# Tuning a nanobody against an ArsR family transcriptional regulator

The target, an ArsR family transcriptional regulator: MSTATTSPSDPISPSETESAPKDLAEQMKQASMQASQLLKSLSHPDRLLLLCQLTQGEYCVSELESLVGVGQPSLSQQLGILRKDELVSTRREGKQIYYSIASDDALAVLDLLYQRFCAKTDG

The starting nanobody, numbered sequentially along its chain: DVQLQASGGGSVQAGGSLRLSCVASQNISSFYSMGWYRQVPGSQRERVALIVGPFILYAGSVEGRFTISRDNAKNSIYLQMNNLKPEDSAVYYCRAGLGEYYWGQGTQVTVSS

Folding the sequences together gives this model.
Amino acid sequence: MSTATTSPSDPISPSETESAPKDLAEQMKQASMQASQLLKSLSHPDRLLLLCQLTQGEYCVSELESLVGVGQPSLSQQLGILRKDELVSTRREGKQIYYSIASDDALAVLDLLYQRFCAKTDG
Amino acid sequence: DVQLQASGGGSVQAGGSLRLSCVASQNISSFYSMGWYRQVPGSQRERVALIVGPFILYAGSVEGRFTISRDNAKNSIYLQMNNLKPEDSAVYYCRAGLGEYYWGQGTQVTVSS
Repeated sequence: MSTATTSPSDPISPSETESAPKDLAEQMKQASMQASQLLKSLSHPDRLLLLCQLTQGEYCVSELESLVGVGQPSLSQQLGILRKDELVSTRREGKQIYYSIASDDALAVLDLLYQRFCAKTDG
Repeated sequence: DVQLQASGGGSVQAGGSLRLSCVASQNISSFYSMGWYRQVPGSQRERVALIVGPFILYAGSVEGRFTISRDNAKNSIYLQMNNLKPEDSAVYYCRAGLGEYYWGQGTQVTVSS
């Protein structure tokens, strides 16, 4: 029976799930670098607020400005960082550019942060 | 190894409905992320619907028409597709995991005008 052959980011590319116990230290180093980059991307209060709003769906820039309260030019700067770091993606619809979350890993971290900082008390 | 089997595709007239199913070879409660993607020839695969932990996300083009759900007892995730449009015609794939992702084989959906 075949093993898993798909990659996480390219549905056409074949992937191999590798069992490589002798390379565990190198795998942990690569994972540490990836996790560190994700955490660095998340380490800004305005970016966290924007991502939290985007867990609710797709929003254009004016909607995000209104709902989150982050004004220009900081809003455009933070959305740019999120897009460069591939935490959000965009699509154009007419004159509007809509943002949506593109990273399942970011969603998992946001879930934990919400549980630790928001769900304990209603505040 | 994780195996995902997608089914439920077919041909339907515009305005109709279909329900896609994706059955996993192992307990789906171990998957933090589960979703449906679609692809037309010559285009990139696009995310249609996603469950990640408590979050449920839909592509804007399907919001209000499609519903993703999971049934842990049946090791299945579903995509209920209502009010189908010709633009929804594509091969639909399920995906599950986190960090590493597993893909099902595609199931064709064809919507006639």

All structures and binding outcomes here are computed predictions, not measurements.

## The binder's loops and the target's acidic surface

Q: What does I56T+R95Y+Y101I, spanning CDR2 and CDR3, do to the starting design?

A: The mutant scores far below it. In the starting binder, Arg95 forms a salt bridge with target Asp104, Tyr101 hydrogen-bonds to the same aspartate, and Ile56 only grazes target Thr55. The mutant cannot be placed reliably on the target. Losing partners for Asp104 is a plausible cause, though the mutations are not separated here.

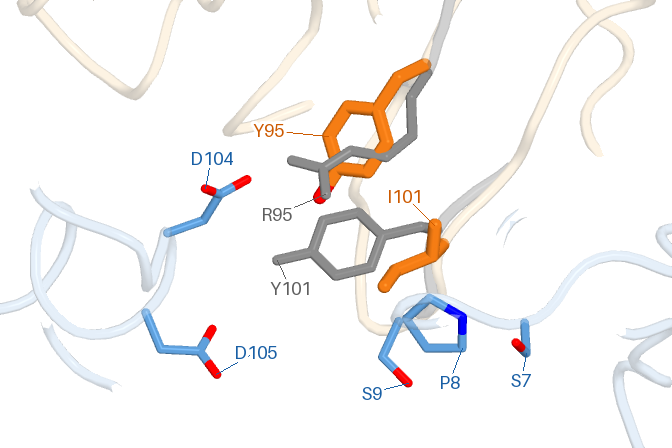
Y101I and R95Y laid onto the earlier pose, with old side chains gray, new ones orange, and target Ser7, Pro8, Ser9, Asp104 and Asp105 blue. Throughout, dashed lines are the polar contacts of just the one model drawn; the text counts only contacts that most of the models share.

Q: How does R95Y fare alone?

A: It is predicted to weaken binding greatly, and again no dependable binding mode emerges. Tyrosine can donate a hydrogen bond but carries no positive charge, so it is probably a poor substitute for the arginine paired with target Asp104.

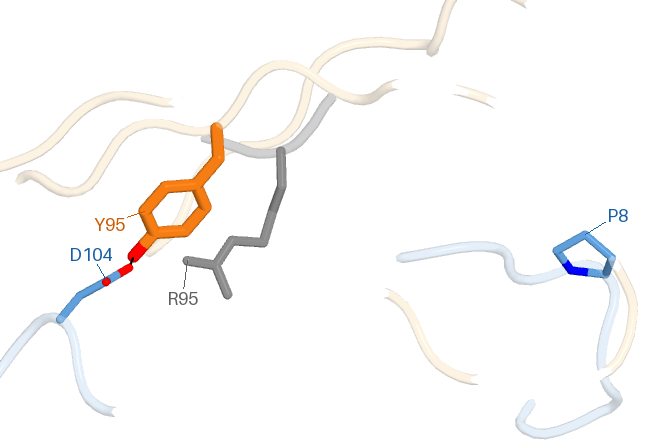
R95Y beside target Pro8 and Asp104.

Q: What about S33R+F55W+Y102Q, with a mutation in each CDR?

A: This is a far poorer predicted binder than the start. Before the change, binder Ser33 hydrogen-bonds to target Asp104, and binder Phe55 rests against target Thr55, Leu107 and Asp111, while binder Tyr102 has no lasting contact. Enlarging the contacting residues may crowd the interface, but the modelled complex is too uncertain to confirm this.

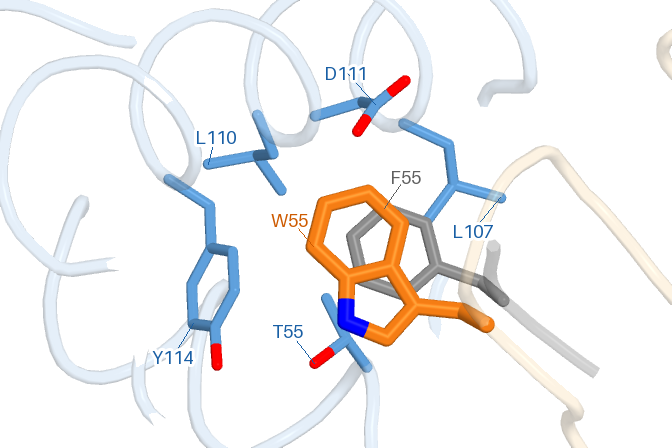
F55W among target Thr55, Leu107, Leu110, Asp111 and Tyr114.

Q: How does P54T+L57I+G97K, in CDR2 and CDR3, compare with the start?

A: It is predicted to strengthen binding and becomes the best design so far. Where proline only leans on target Asp111, binder Thr54 adds side-chain and backbone hydrogen bonds. Binder Ile57 meets target Leu107, whereas leucine meets Thr55, and binder Lys97 forms a salt bridge with target Asp105 where glycine offers nothing.

The binder also shifts: its Val52 trades target Asp104 for Ala108, its Leu50 eases off Asp104, and its Gly60 loses a backbone hydrogen bond to target Glu58. A hydroxyl and a positive charge should suit this acidic surface, but no single mutation can take the credit.

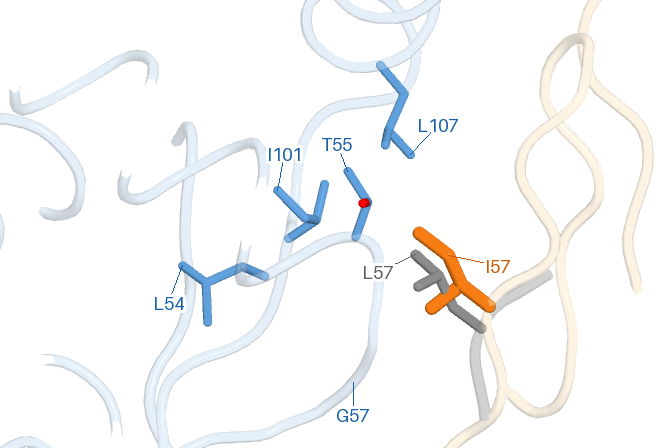
L57I near target Thr55, Ile101 and Leu107.

## Around the target's Asp104 and Asp111

Q: With those three mutations carried forward, what does L50Y do in CDR2?

A: It is computed to be unfavorable. Binder Leu50 just brushes target Asp104 and Leu107, and tyrosine settles more fully against Leu107. Meanwhile, binder Tyr32 loses its hydrogen bond and packing with target Asp111, so the larger ring may cost more elsewhere than it gains locally.

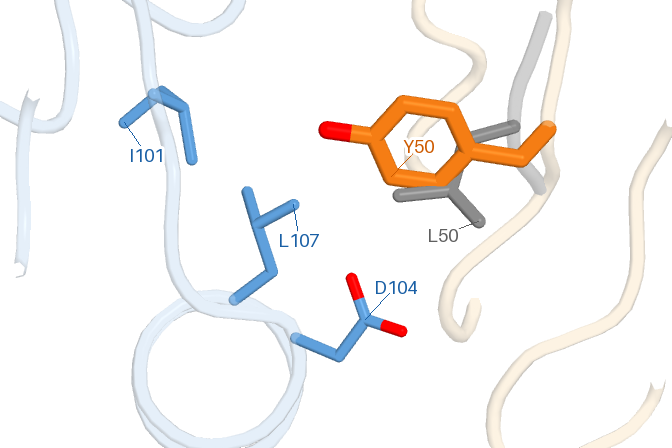
L50Y with target Ile101, Asp104 and Leu107.

Q: What follows from S33K in CDR1?

A: The mutant scores far below the best design so far and has no trustworthy placement. Lysine might seem a natural partner for target Asp104, but binder Ser33 already touches and hydrogen-bonds to it. There may be too little room for a long side chain, whatever its charge.

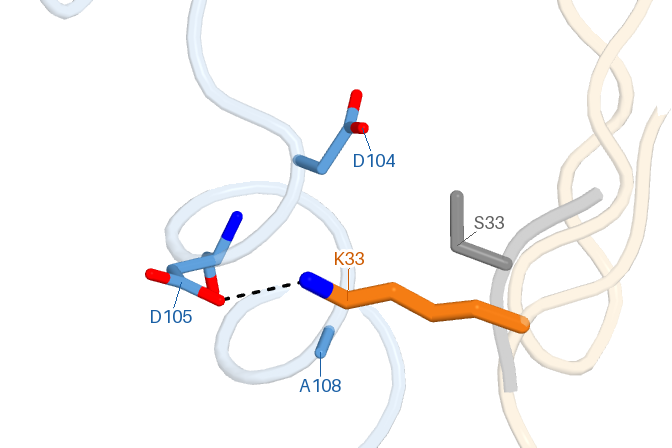
S33K near target Asp104, Asp105 and Ala108.

Q: What happens when T54G removes a CDR2 side chain?

A: Predicted binding is about the same, and threonine stays. Glycine gives up the side-chain hydrogen bond and packing with target Asp111 but keeps the backbone hydrogen bond. Binder Tyr32 also moves from target Asp111 to Asp104 and Asp105. The threonine hydroxyl therefore appears dispensable.

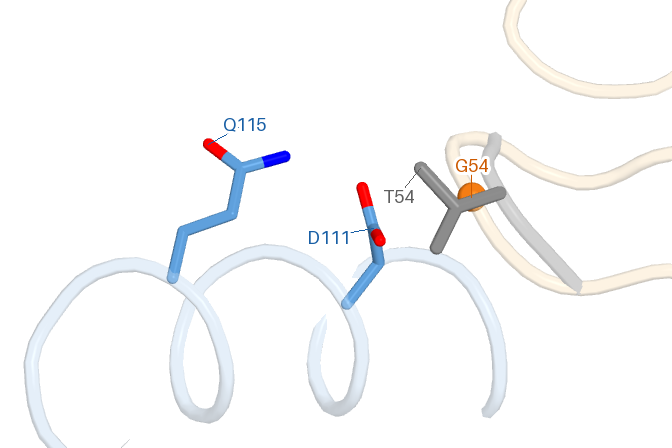
T54G beside target Asp111 and Gln115.

Q: Where does Y32F+T54K, across CDR1 and CDR2, land?

A: It scores roughly level with the best design so far and is not kept. In a shifted pose, binder Phe32 lacks tyrosine's hydrogen bond to target Asp111 and lies against Asp104, Asp105 and Ala108. Binder Lys54 reaches target Tyr114 and forms no salt bridge with Asp111. Its backbone hydrogen bond to Asp111 persists, again suggesting that the backbone matters more than the side chain here.

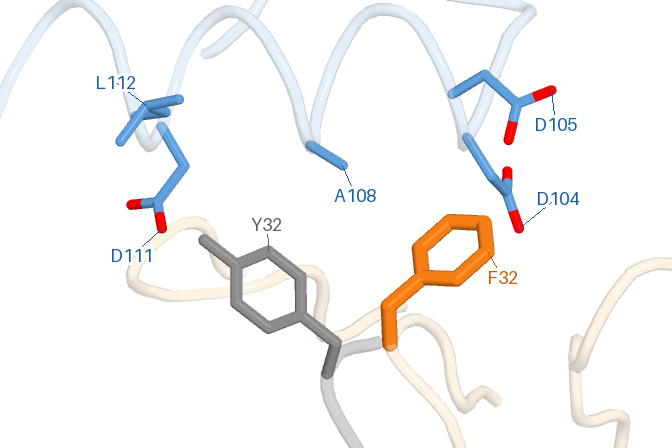
Y32F among target Asp104, Asp105, Ala108 and Asp111.

Q: Back in CDR3, what is the effect of R95F?

A: The mutant is a poorer predicted binder. Phenylalanine loses the salt bridge to target Asp104 and finds no stable contact of its own, although binder Tyr101 gains a hydrogen bond to that aspartate. Together with R95Y, this points to a preference for positive charge. The drop is smaller this time, but the parent design differs, so the aromatic residues cannot be compared directly.

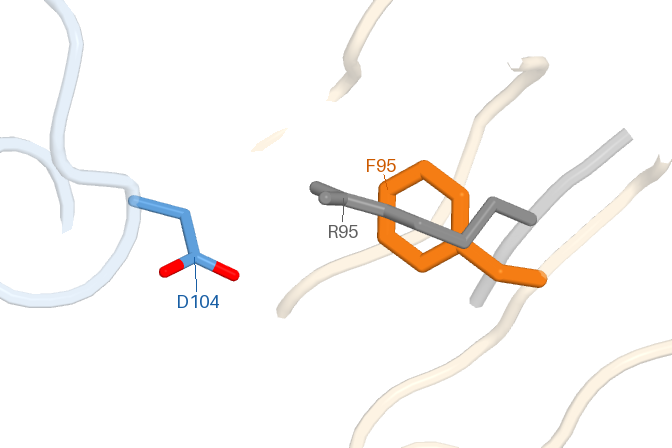
R95F next to target Asp104.

## CDR2 and the target's Thr55 and Leu107

Q: What does F55I do, exchanging a ring for a branched side chain?

A: It is computed to be favorable and is carried forward. Binder Ile55 keeps phenylalanine's contacts with target Thr55, Leu107 and Asp111 and drops the one with Leu110. A compact hydrophobic residue may fit more comfortably, but the contacts alone do not explain the gain.

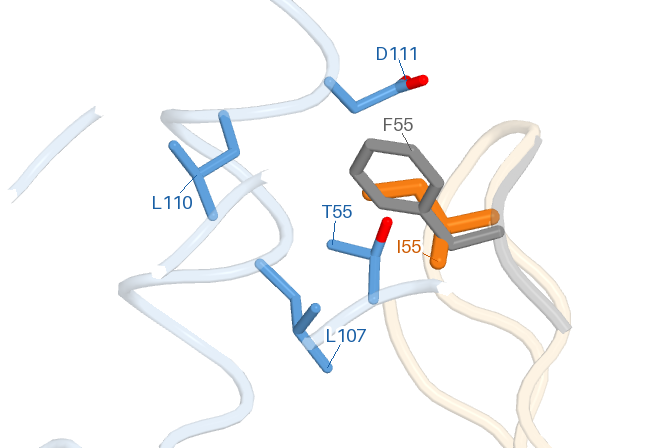
F55I with target Thr55, Leu107, Leu110 and Asp111.

## CDR1 and its neighbours

Q: With Ile55 in place, how does F31L+Y32D+E100Q fare?

A: Predicted binding hardly changes, and the mutant is set aside. In the best design so far, binder Tyr32 now lies against target Asp104, Asp105 and Ala108 and hydrogen-bonds to Asp105. Aspartate keeps none of this, which suggests that those contacts are not essential. Binder positions 31 and 100, the latter in CDR3, make no consistent contact before or after.

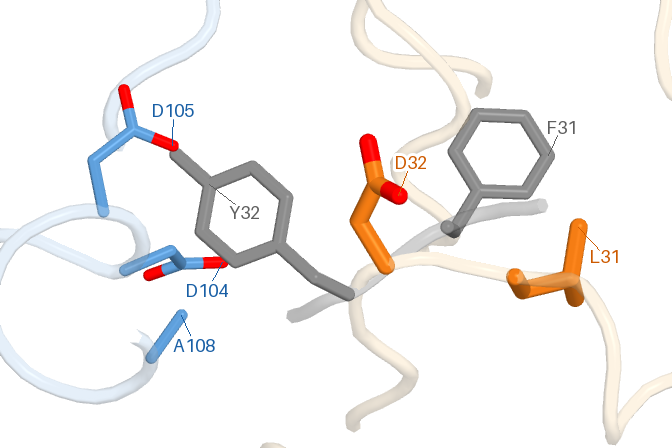
Y32D and F31L with target Asp104, Asp105 and Ala108.

Q: And F31L by itself?

A: It is computed to be about neutral and is not adopted. Neither phenylalanine nor leucine at binder position 31 holds a contact with the target, which fits the lack of effect.

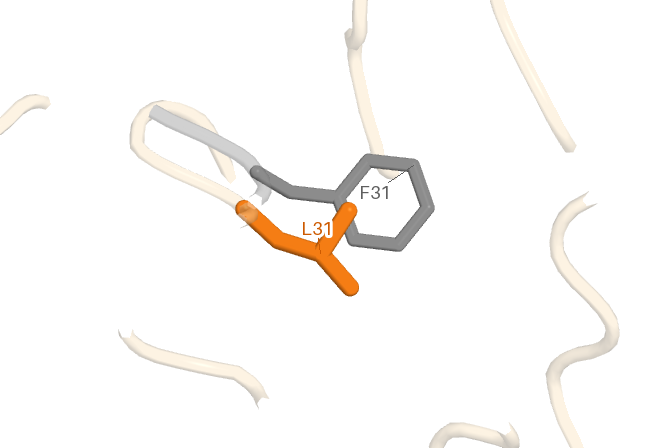
F31L, with no target residue near enough to be drawn.

Q: What comes of Y32H+S33A+V52I, in CDR1 and CDR2?

A: It is predicted to weaken binding sharply. Binder His32 loses tyrosine's contacts, and Ala33 still touches target Asp104 but lacks the hydroxyl that bonds to it. Binder Ile52 adds target Asp104 to valine's contacts with Leu107 and Ala108.

As the pose shifts, binder Tyr101 gains a hydrogen bond to Asp104, but framework Arg47 loses its bond to the backbone of target Ile101. Binder Thr54 and Ile55 also lose packing against target Asp111 and Thr55, respectively. The missing serine hydroxyl is a reasonable suspect, though it is not isolated.

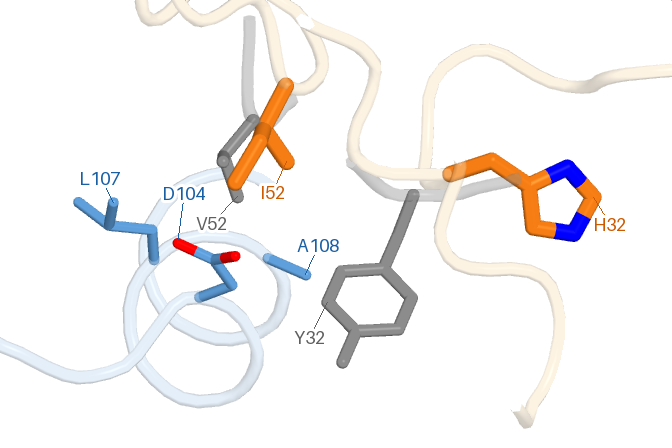
V52I and Y32H near target Asp104, Leu107 and Ala108, with the old binder laid onto the new pose.

Q: How does S33L+I56P, in the same loops, compare?

A: It scores far below the best design so far, with no convincing bound arrangement. Leucine puts nonpolar bulk where binder Ser33 hydrogen-bonds to target Asp104. Binder Ile56 only skims target Thr55, but proline could distort the CDR2 backbone. Either mutation might be responsible.

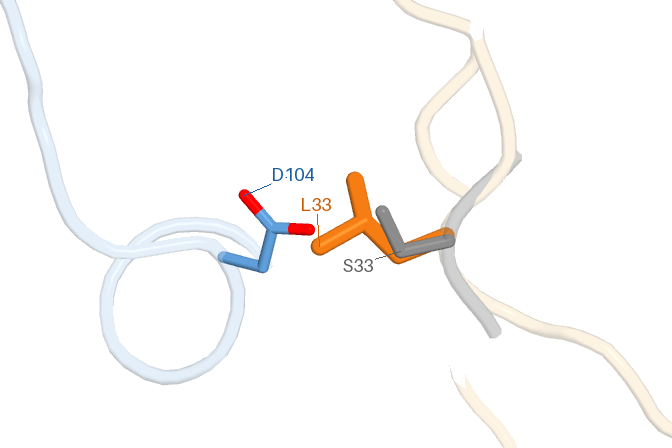
S33L beside target Asp104, with the mutant laid onto the earlier pose.

Q: What does F31L+Y32Q do within CDR1?

A: It gives a better predicted binder, and both mutations are kept. Neither new residue engages the target steadily, so tyrosine's contacts with target Asp104, Asp105 and Ala108 disappear, while binder Leu50 and Val52 come to rest against Asp104.

Since F31L alone changes little, Y32Q probably drives the gain, at least alongside Leu31. Removing the ring cannot be the whole story, because the mutant containing Y32D shows no gain. The contacts leave glutamine's advantage unexplained.

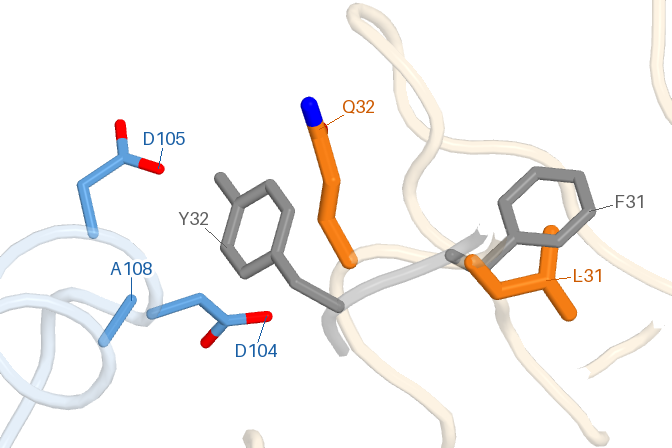
Y32Q and F31L with target Asp104, Asp105 and Ala108.

## Along the target helix from Asp104 to Asp111

Q: Building on that design, what does L50M+T54Q+K97D do in CDR2 and CDR3?

A: It is computed to be strongly unfavorable, and no reliable complex is found. Beforehand, binder Leu50 touches target Asp104, binder Thr54 hydrogen-bonds to target Asp111, and binder Lys97 pairs with target Asp105. Reversing the lysine's charge likely brings repulsion, although the other mutations may contribute.

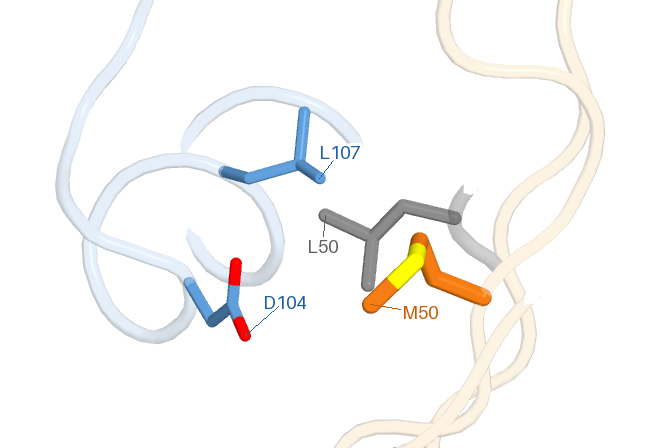
L50M near target Asp104 and Leu107.

Q: What about I57R+K97H, also in CDR2 and CDR3?

A: This mutant is a much poorer predicted binder, and its position on the target is uncertain. Binder Ile57 by now lies against target Thr55 and Leu107, an uncharged patch that may not suit arginine. Histidine is mostly neutral and would be unlikely to preserve the salt bridge from binder Lys97 to target Asp105. These possible costs cannot be told apart.

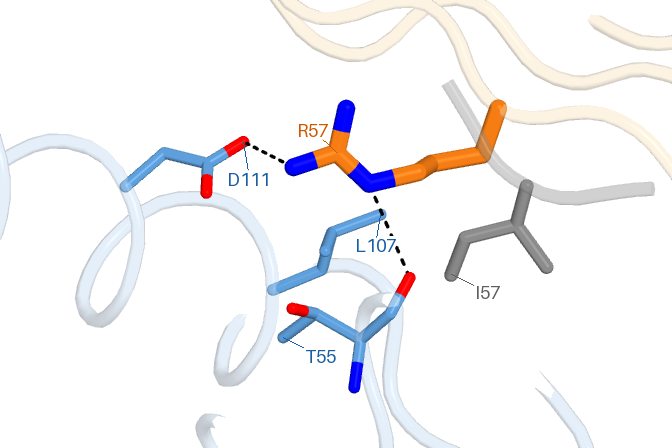
I57R with target Thr55, Leu107 and Asp111.

Q: How does the design respond to S33Y in CDR1?

A: The mutation is predicted to weaken binding severely, leaving no credible pose. Tyrosine retains a hydroxyl but holds it at the end of a bulky ring, probably too far out to reproduce the close hydrogen bond between binder Ser33 and target Asp104.

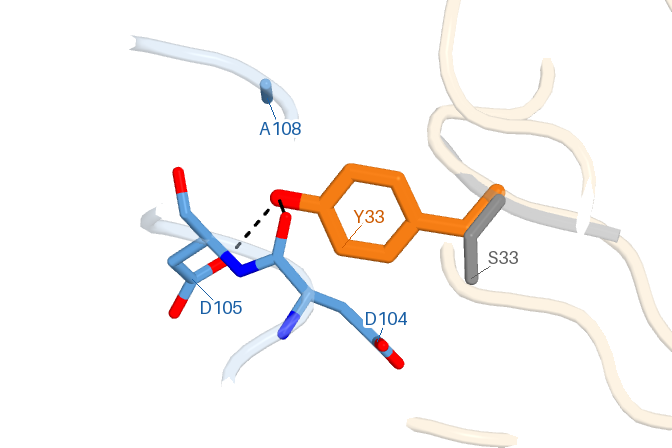
S33Y near target Asp104, Asp105 and Ala108.

## The whole interface

The best design overall carries F31L+Y32Q+P54T+F55I+L57I+G97K. It scores far above the start, and its interface is predicted with moderate confidence.

Its sequence: DVQLQASGGGSVQAGGSLRLSCVASQNISSLQSMGWYRQVPGSQRERVALIVGTIIIYAGSVEGRFTISRDNAKNSIYLQMNNLKPEDSAVYYCRAKLGEYYWGQGTQVTVSS

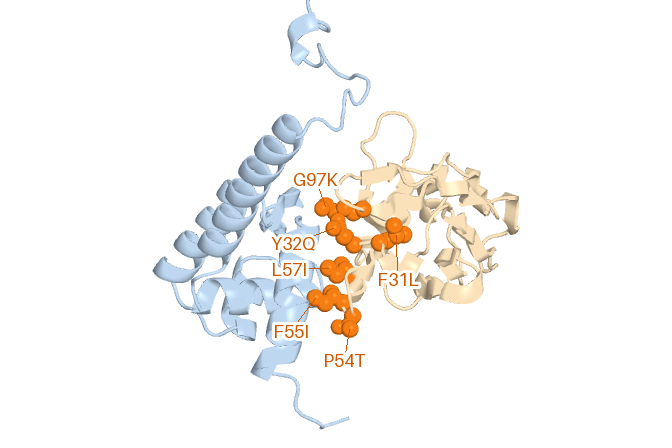
The final complex, with the target pale blue, the binder pale orange, and side chains that differ from the start as orange spheres.

The predictions favor a binder that meets the target's acidic helix with positive charges and hydrogen bonds. Target Asp104 is the hub, taking a salt bridge from binder Arg95, a hydrogen bond from Ser33, and packing from Leu50, Val52 and Tyr101. Nearby, binder Lys97 pairs with target Asp105, and binder Arg47 bonds to the strand backbone at target Ile101.

Against the target's Thr55, Leu107 and Ala108, the favored design uses compact hydrophobic side chains: Val52, Ile55 and Ile57. Binder position 54 keeps its backbone hydrogen bond to target Asp111 as threonine, glycine or lysine. Binder positions 31 and 32 need no direct contact, with leucine and glutamine the best pairing tried.

The models argue most clearly against large residues in place of binder Ser33 and aromatic ones in place of Arg95. On the less certain evidence of combined mutations, they also discourage removing the hydroxyl at binder position 33, introducing proline at 56 or arginine at 57, and giving up the positive charge at 97.